# Antibody substitutions against a Micrococcales ATP-binding protein

The target is an ATP-binding protein from Micrococcales, possibly a single domain of it. The site spans a helix, strands and neighboring loops.

Target sequence: MEIRIGIKHSPRELAFDTDSSAAEVRGVVEEAVSNGAALITLSDVKGHQYLVHTDAILYVELGGEGGRKVGFIS

Starting antibody Fv: VH: EVQLVQSGAEVKKPGESLKISCQAFGYSDDYLLIEWIRQMPGQGLEWIGLIIEENGRINYNENFKGQATLSADKSSSTAYLQWSSLKASDTAMYFCARIDLNGPLRSVLVYWGQGTMVTVSS VL: DVVMTQTPLSLPVTPGEPASISCTSGQSLVTLYGVNYLHWYLQKPGQSPKLLIYKASNRASGVPDRFSGSGSGTDFTLKISRVEAEDVGVYFCSQTYELPRTFGQGTKLEIK

Computed backbone of the complex, before any changes:
């Protein structure tokens, strides 16, 4: 599944493929935002980890083209 | 405090094109993020799409893909809605709006322009 | 797309009486931590929509306390405890859980 993250003050999205389900990714992001966590860690299919500051997230899109759609999460 | 000011009313003939503007004031200059919504006379609200100038992201409602074109100019803090080959059924009030990015109103469409009335008549 | 269904579509009310508007969504709008991305707007004649209630139950600044929102997940209600003449207009529910943004058909509140 492709994941795209809009980053505040960045002209580029962070984009990668994940083995996680849409529900799992949404759960990680929502938990971090709700709990005020400083960082979110997400992993791609190659095991690369992406550490994203929670306050820097403008939006998260799951599934990319033709996939599931999400609203803005910041 | 965010304010959205739209261009004035327009009267068009079928087949003509439309370009209306929405200028944003009073927010931090971090993002020009504008959503467009239209309302046909006596009817409900329809989301057209959104644009985020900073990263070039554009999302269209599938119903308007190929008709609507969104653009933005960061230097003037202005977003544009273009509509090709207008029909009488495109007669509507066109609003720009924006979500709040901070605080308890995050992800809520709080800020609305005054609307631009577009009349398409033969 | 998330379908938003409002009832009633027309709501004639005697001044001073209560009013209630229902909004149902085709899918859940609540997050794991209990936040509902369902909002209510009033559009008075000739005006832009104005936010009344955000995230199901929170009144926007300057909104009188006779307006209240309730519900979670797929079923939501807007209540006006005592309708006043200034409350005339069209009420919309809206979701910002996902794109495209979607709106209920609107409820026209009128004084009868």
């Amino acid at each position: 599944m492709e994941i795209r993250i809009g980053i505040k003050h960045s002209p580029r999205e962070l984009a990668f493929d994940t083995d996680s389900s849409a529900a799992e990714v949404r759960g990680v992001v929502e938990e971090a935002v709700s709990n005020g966590a400083a960082l979110i860690t997400l992993s791609d299919v190659k095991g690369h980890q992406y550490l994203v500051h929670t306050d820097a997230i403008l939006y998260v899109e799951l599934g990319g083209e033709g996939g599931r759609k999400v609203g803005f999460i910041s | 405090e965010v304010q959205l000011v739209q261009s004035g009313a327009e009267v068009k003939k079928p087949g003509e094109s439309l370009k209306i503007s929405c200028q944003a004031f009073g927010y931090s200059d971090d993002y020009l993020l504008i959503e467009w919504i239209r309302q046909m006379p006596g009817q409900g609200l329809e989301w057209i799409g959104l644009i985020i100038e900073e990263n070039g992201r554009i999302n269209y409602n599938e119903n308007f893909k190929g008709q609507a074109t969104l653009s933005a100019d960061k230097s003037s803090s202005t977003a544009y809605l273009q509509w090709s080959s207008l029909k009488a059924s495109d007669t509507a009030m066109y609003f720009c709006a924006r979500i709040d990015l901070n605080g308890p109103l995050r992800s809520v469409l709080v800020y609305w322009g005054q609307g631009t009335m577009v009349t398409v008549s033969s | 797309d998330v379908v938003m269904t409002q009832t009633p579509l027309s709501l004639p009310v005697t001044p001073g009486e209560p009013a209630s508007i229902s909004c149902t969504s085709g899918q859940s709008l609540v997050t794991l931590y209990g936040v509902n991305y369902l909002h209510w707007y009033l559009q008075k004649p000739g005006q832009s929509p104005k936010l009344l209630i955000y995230k199901a139950s929170n009144r926007a600044s300057g909104v009188p306390d006779r307006f209240s929102g309730s519900g979670s997940g797929t079923d939501f209600t807007l209540k006006i405890s005592r309708v006043e003449a200034e409350d005339v207009g069209v009420y919309f529910c809206s979701q910002t859980y996902e794109l495209p943004r979607t709106f209920g058909q609107g409820t026209k509140l009128e004084i009868k």

All structures and outcomes here are computed, and none has been tested experimentally. Antibody residues are marked heavy or light and numbered sequentially along each chain; all others are the target's. Each candidate is compared with the parent, the best design so far, and its substitutions are kept only if it improves on it.

## Heavy p.Asn55Glu, light p.Tyr33Asp

What do acids in CDR-H2 and CDR-L1 do? The pair is predicted to be deleterious. In the parent, heavy Asn55 touches Pro11 and hydrogen-bonds to Tyr59, while light Tyr33 lies against Glu31 and Ser34. The candidate has no reliable placement, perhaps because nearby target glutamates repel the acids.

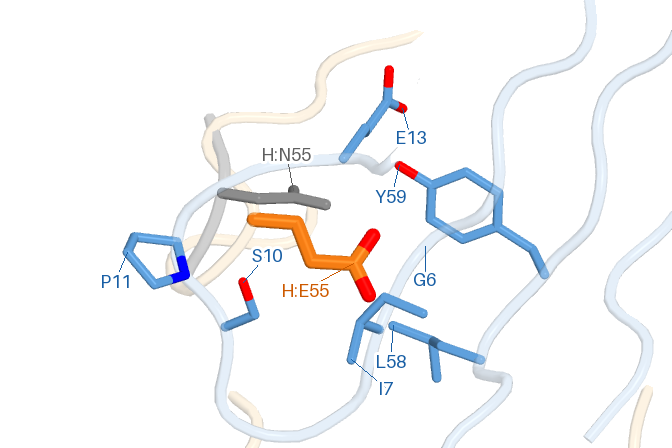
Heavy p.Asn55Glu on the parent's pose near Pro11 and Tyr59, with the old side chain gray, the new orange and the target blue. These views use one predicted model apiece and draw its polar contacts as dashes; the discussion ignores those that don't recur across predictions.

## Heavy p.Ile52Met, light p.Tyr33Trp

How do a flexible chain and a larger ring fare? The calculation disfavors them. Heavy Ile52, in CDR-H2, originally nestles against Leu58, Tyr59 and Phe72. Either replacement might fit poorly, but the uncertain pose cannot show which.

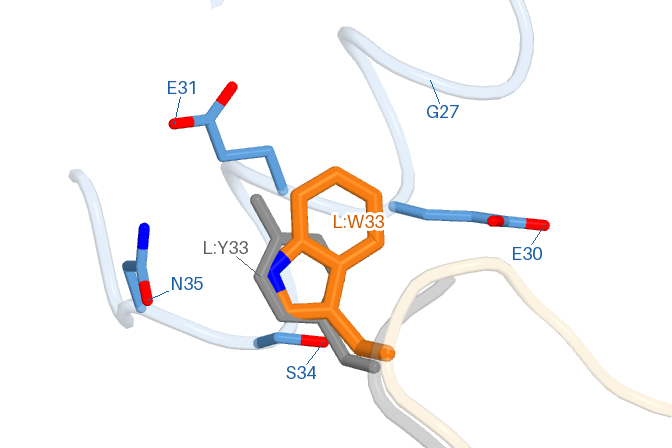
Light p.Tyr33Trp on the parent's pose near Glu31 and Ser34.

## Heavy p.Tyr31Lys, p.Ile52Met and p.Leu101Asn

What follows from changing every heavy CDR? Binding is predicted to worsen, with no dependable pose. The parent's heavy Tyr31 touches Lys8 and His9, and heavy Leu101 touches Leu58 and bonds through its backbone to Ser74. Repulsion from Lys8 or lost hydrophobic packing could contribute.

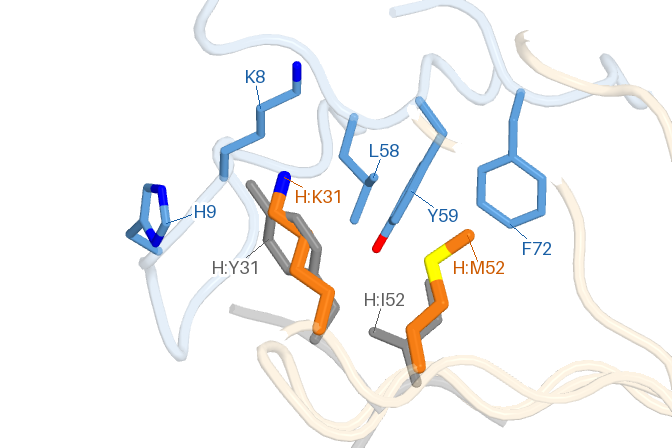
Heavy p.Ile52Met and p.Tyr31Lys on the parent's pose near Lys8, His9 and Tyr59.

## Heavy p.Arg57Tyr

What happens when CDR-H2 trades a charge for a ring? The substitution is predicted to be neutral. Salt bridges to Glu13 and Glu61 give way to a Glu61 hydrogen bond, and packing on Tyr59 persists. The ring apparently compensates, although CDR-H3 loses hydrogen bonds to Phe72 and Ser74.

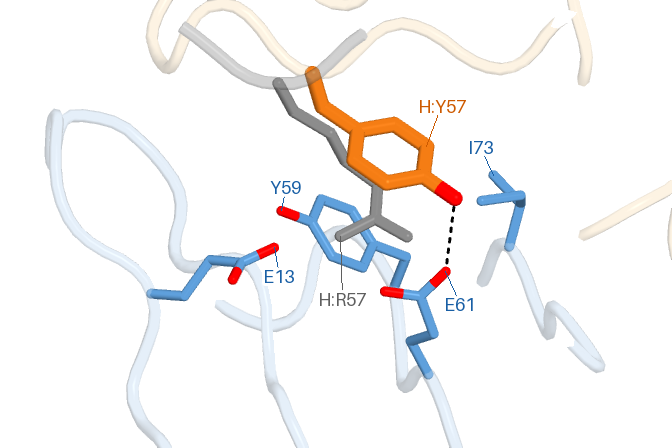
Heavy p.Arg57Tyr near Glu13, Tyr59 and Glu61.

## Heavy p.Ile52Arg

How does arginine suit this CDR-H2 position? It is disfavored by the calculation. No convincing pose emerges, plausibly because a long, charged chain ill suits isoleucine's largely nonpolar patch.

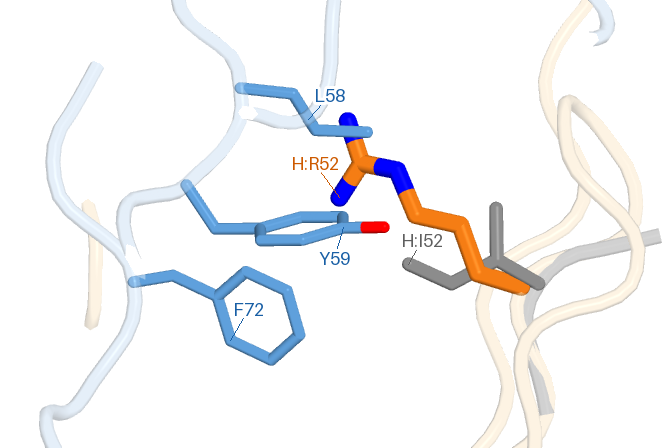
Heavy p.Ile52Arg on the parent's pose near Leu58, Tyr59 and Phe72.

## Heavy p.Asn55Met, light p.Glu98Gln and p.Arg101Leu

What comes of methionine in CDR-H2 and an uncharged pair in CDR-L3? The predicted effect is neutral. Heavy Met55 gives up the hydrogen bond but packs against Pro11, Leu58 and Tyr59. Light position 98 keeps Val70, while light position 101 loses Phe72. Gains and losses may cancel.

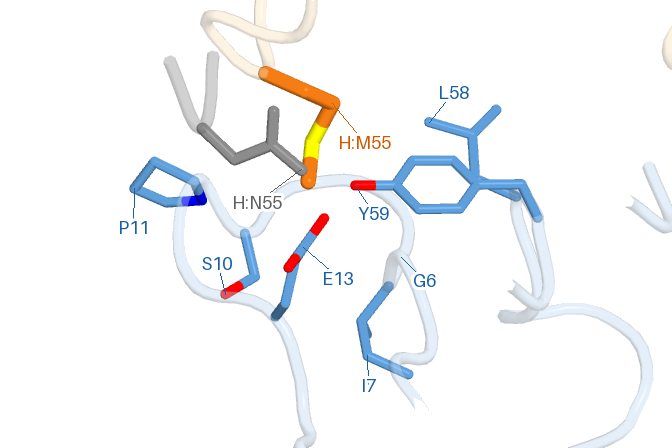
Heavy p.Asn55Met near Pro11, Leu58 and Tyr59.

## Heavy p.Asn55Leu

And leucine alone at that CDR-H2 position? It is predicted to bind worse, without a settled pose. Leucine cannot hydrogen-bond to Tyr59 and, being branched, may lack methionine's freedom to find substitute packing.

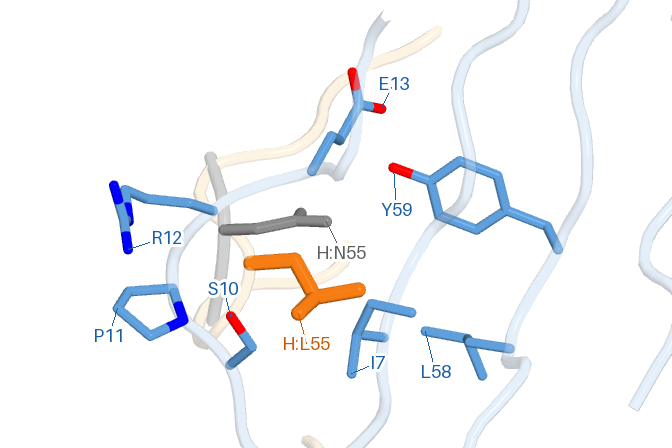
Heavy p.Asn55Leu on the parent's pose near Pro11 and Tyr59.

## Heavy p.Ser107Thr, light p.Leu32Pro and p.Leu99Phe

What do these changes in CDR-H3, CDR-L1 and CDR-L3 bring? Together they are predicted to be deleterious. Beforehand, heavy Ser107 hydrogen-bonds to the Phe72 backbone, light Leu32 grazes Gly27, and light Leu99 brushes Lys69 to Gly71. With the new pose unresolved, crowding or loop distortion is only a guess.

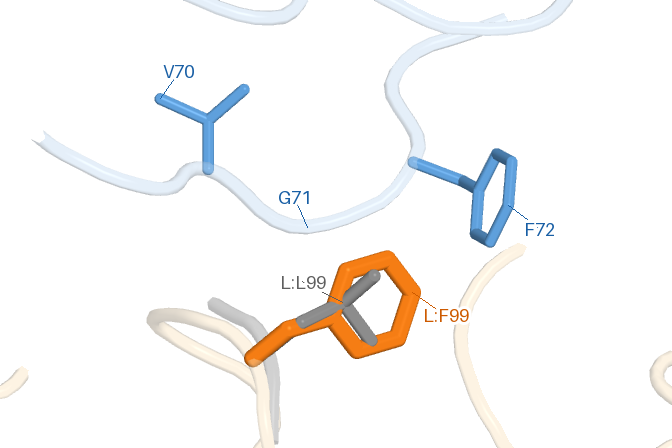
Light p.Leu99Phe on the parent's pose near Val70, Gly71 and Phe72.

## Heavy p.Tyr31Gln

How does an amide fare in CDR-H1? The calculation disfavors it and yields no trustworthy placement. Glutamine presumably gives up the ring's packing on Lys8 and His9 without enough attraction in return.

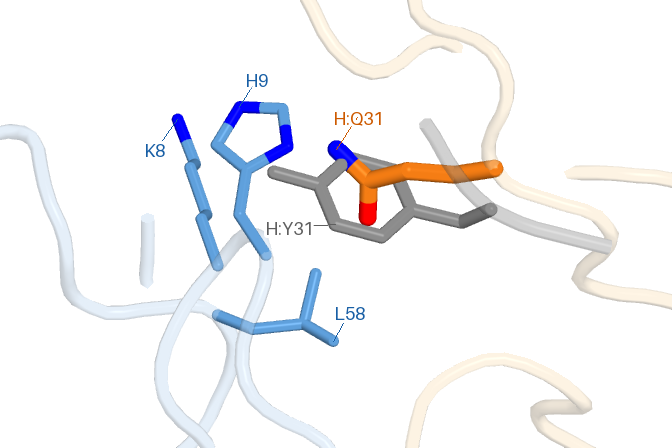
Heavy p.Tyr31Gln on the parent's pose near Lys8 and His9.

## Heavy p.Glu35Asp and p.Leu50Tyr, light p.Tyr33Phe

What happens with a shorter acid and altered aromatics? Predicted binding is worse, and the pose uncertain. Heavy Leu50 (CDR-H2) rests on Phe72, which heavy Glu35 (CDR-H1) only skims. Tyrosine might crowd that ring, though the lost hydroxyl at light position 33 could also matter.

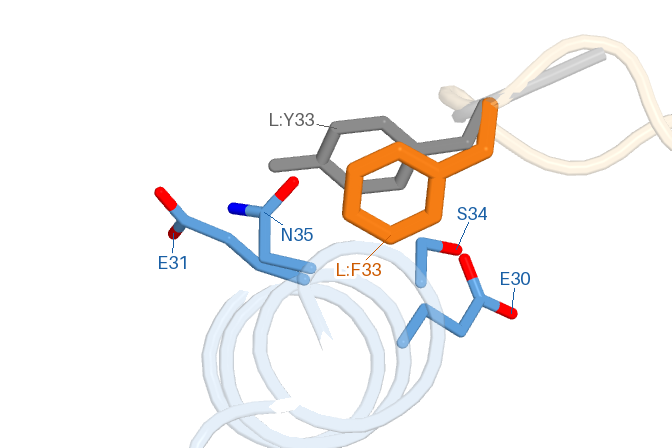
Light p.Tyr33Phe on the parent's pose near Glu31 and Ser34.

## Heavy p.Tyr31Val, light p.Leu99Phe

What if CDR-H1 loses a ring and CDR-L3 gains one? This is predicted to be deleterious, again without a credible pose. Valine may fall short of Lys8 and His9, and phenylalanine may crowd Val70; neither is tested separately.

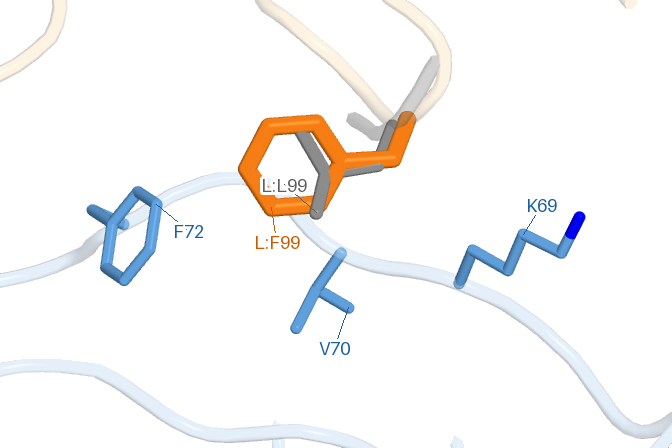
Light p.Leu99Phe on the parent's pose near Lys69, Val70 and Phe72.

## Heavy p.Glu54Val and p.Arg57Tyr, light p.Leu32Lys

What follows when charges leave CDR-H2 and one enters CDR-L1? The candidate is disfavored, its modelled placement unreliable. The parent's heavy Glu54 hydrogen-bonds to the backbone of His9 and Ser10. Losing those bonds together with heavy Arg57's salt bridges may be too much, though the lysine's role is unknown.

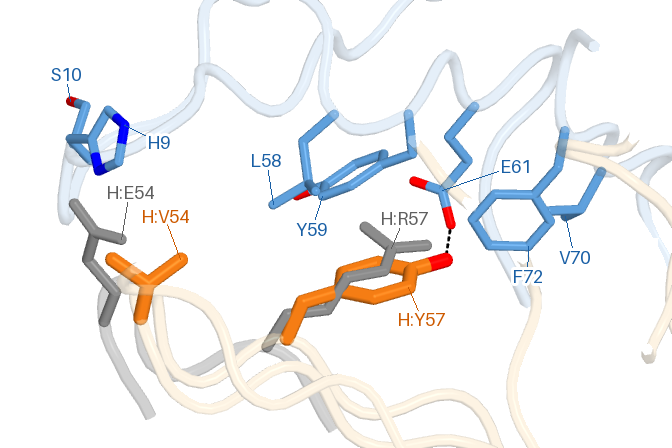
Heavy p.Arg57Tyr and p.Glu54Val on the parent's pose near His9, Ser10 and Glu61.

## Heavy p.Glu54Gly and p.Arg57Tyr

How does glycine combine with that CDR-H2 tyrosine? The pair is predicted to bind worse, with no firm pose. Since the tyrosine alone is neutral, suspicion falls on glycine, which has no side chain to offer His9 and Ser10, or on the combination.

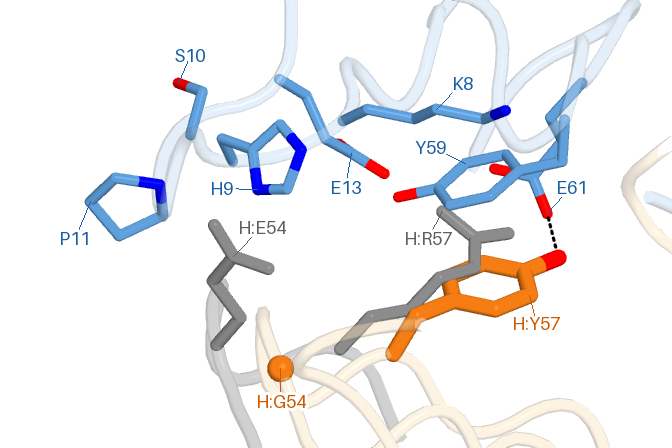
Heavy p.Arg57Tyr and p.Glu54Gly on the parent's pose near His9, Ser10 and Tyr59.

## Heavy p.Glu54Val, p.Arg106Trp and p.Ser107Val

What do nonpolar replacements in CDR-H2 and CDR-H3 do? They are predicted to be beneficial, and this candidate becomes the parent. Heavy Val54 still packs on His9 and Ser10, without the hydrogen bonds. Heavy Arg106 held Ser74, whereas tryptophan reaches Val29 and Val33 on the helix. Heavy Val107 drops the Phe72 backbone bond and touches Ser74, and heavy Ile52 and Ile99 lose Phe72. Burying the large ring may outweigh these losses, but no substitution is isolated.

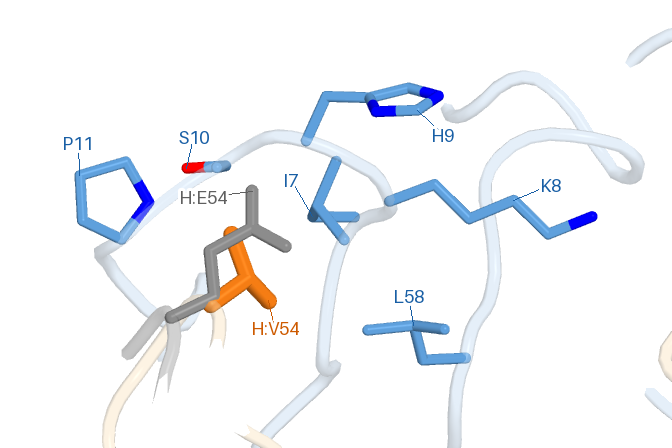
Heavy p.Glu54Val near His9 and Ser10.

## Heavy p.Val107Ser, light p.Tyr37Lys

What about restoring serine in CDR-H3 and adding lysine to CDR-L1? The calculation favors the pair, and both carry forward. Light Tyr37 only packed on Glu30; lysine adds a salt bridge. Heavy position 107 still touches Ser74, and heavy Trp106 gains packing and a hydrogen bond to the Ile57 backbone. Either charge pairing or a better-seated tryptophan could explain the gain.

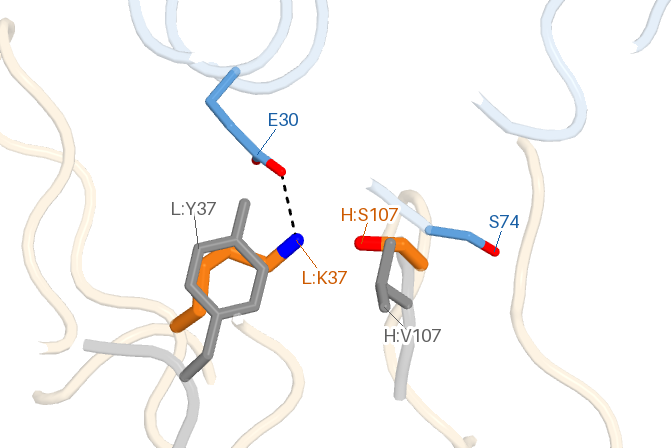
Heavy p.Val107Ser and light p.Tyr37Lys with Ser74 and Glu30.

## Heavy p.Tyr31Glu

How does an acid fare in CDR-H1? It is predicted to bind better and joins the parent. Tyrosine by now touches only Lys8; glutamate packs on Lys8 and Leu58 and hydrogen-bonds to His9's side chain and backbone. Negative charge probably suits this basic loop, which would fit the poor showing of lysine, glutamine and valine, although those were tried on an earlier parent.

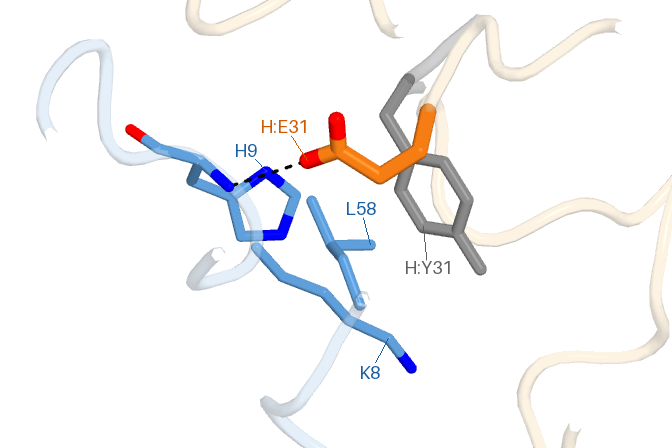
Heavy p.Tyr31Glu near Lys8, His9 and Leu58.

## Heavy p.Gly56Ser and p.Ile99Pro, light p.Lys37Leu

What results from these changes in CDR-H2, CDR-H3 and CDR-L1? They are predicted to be neutral, so the parent stands. Heavy position 56 makes no lasting contact either way, and proline loses heavy Ile99's contact with Ser74. Light Leu37 keeps packing on Glu30 without the salt bridge, suggesting the bridge is dispensable here. The contacts do not explain why these losses cost so little.

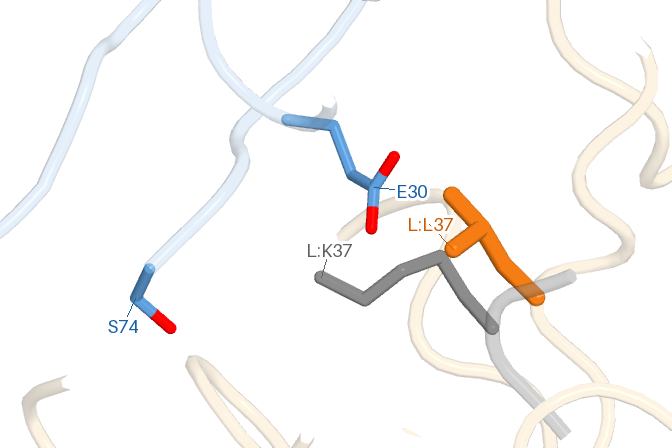
Light p.Lys37Leu, shown with Glu30 and Ser74.

## What the predictions favor

The best design carries heavy p.Tyr31Glu, p.Glu54Val and p.Arg106Trp with light p.Tyr37Lys. It is predicted to bind far better than the start, with a confidently modelled interface.

Final sequence: VH: EVQLVQSGAEVKKPGESLKISCQAFGYSDDELLIEWIRQMPGQGLEWIGLIIEVNGRINYNENFKGQATLSADKSSSTAYLQWSSLKASDTAMYFCARIDLNGPLWSVLVYWGQGTMVTVSS VL: DVVMTQTPLSLPVTPGEPASISCTSGQSLVTLYGVNKLHWYLQKPGQSPKLLIYKASNRASGVPDRFSGSGSGTDFTLKISRVEAEDVGVYFCSQTYELPRTFGQGTKLEIK

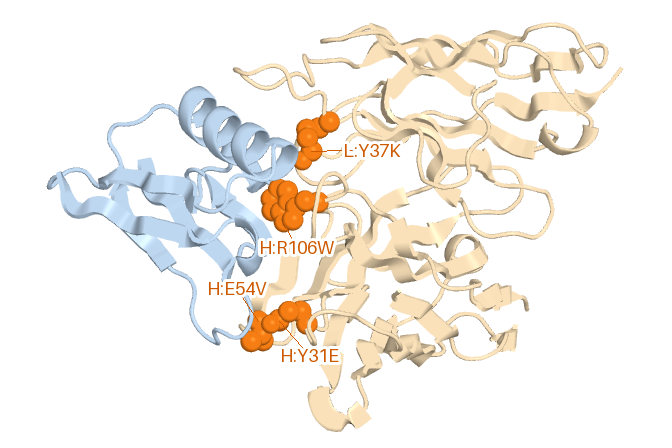
The final complex, with the target pale blue, the binder pale orange and changed side chains as orange spheres.

The predictions favor acids facing Lys8 and His9, supplied by heavy Asp29 and Glu31, and a large aromatic at heavy position 106 against Val29, Val33, Ile57 and Ile73. Around Tyr59 they favor heavy Ile52 for packing, heavy Asn55 for a hydrogen bond, and arginine or tyrosine at heavy position 57 to reach Glu61. Heavy Leu50 and light Leu99 cover Phe72. Along the helix, light Tyr33 meets Glu24 and Glu31, light Tyr97 holds Arg26, and light position 37 offers Glu30 lysine or, apparently, leucine.

The calculations argue against arginine at heavy position 52, leucine at heavy 55 and glutamine at heavy 31. Less certainly, they discourage replacing light Tyr33, enlarging light Leu99, or removing the charges at heavy positions 54 and 57 together.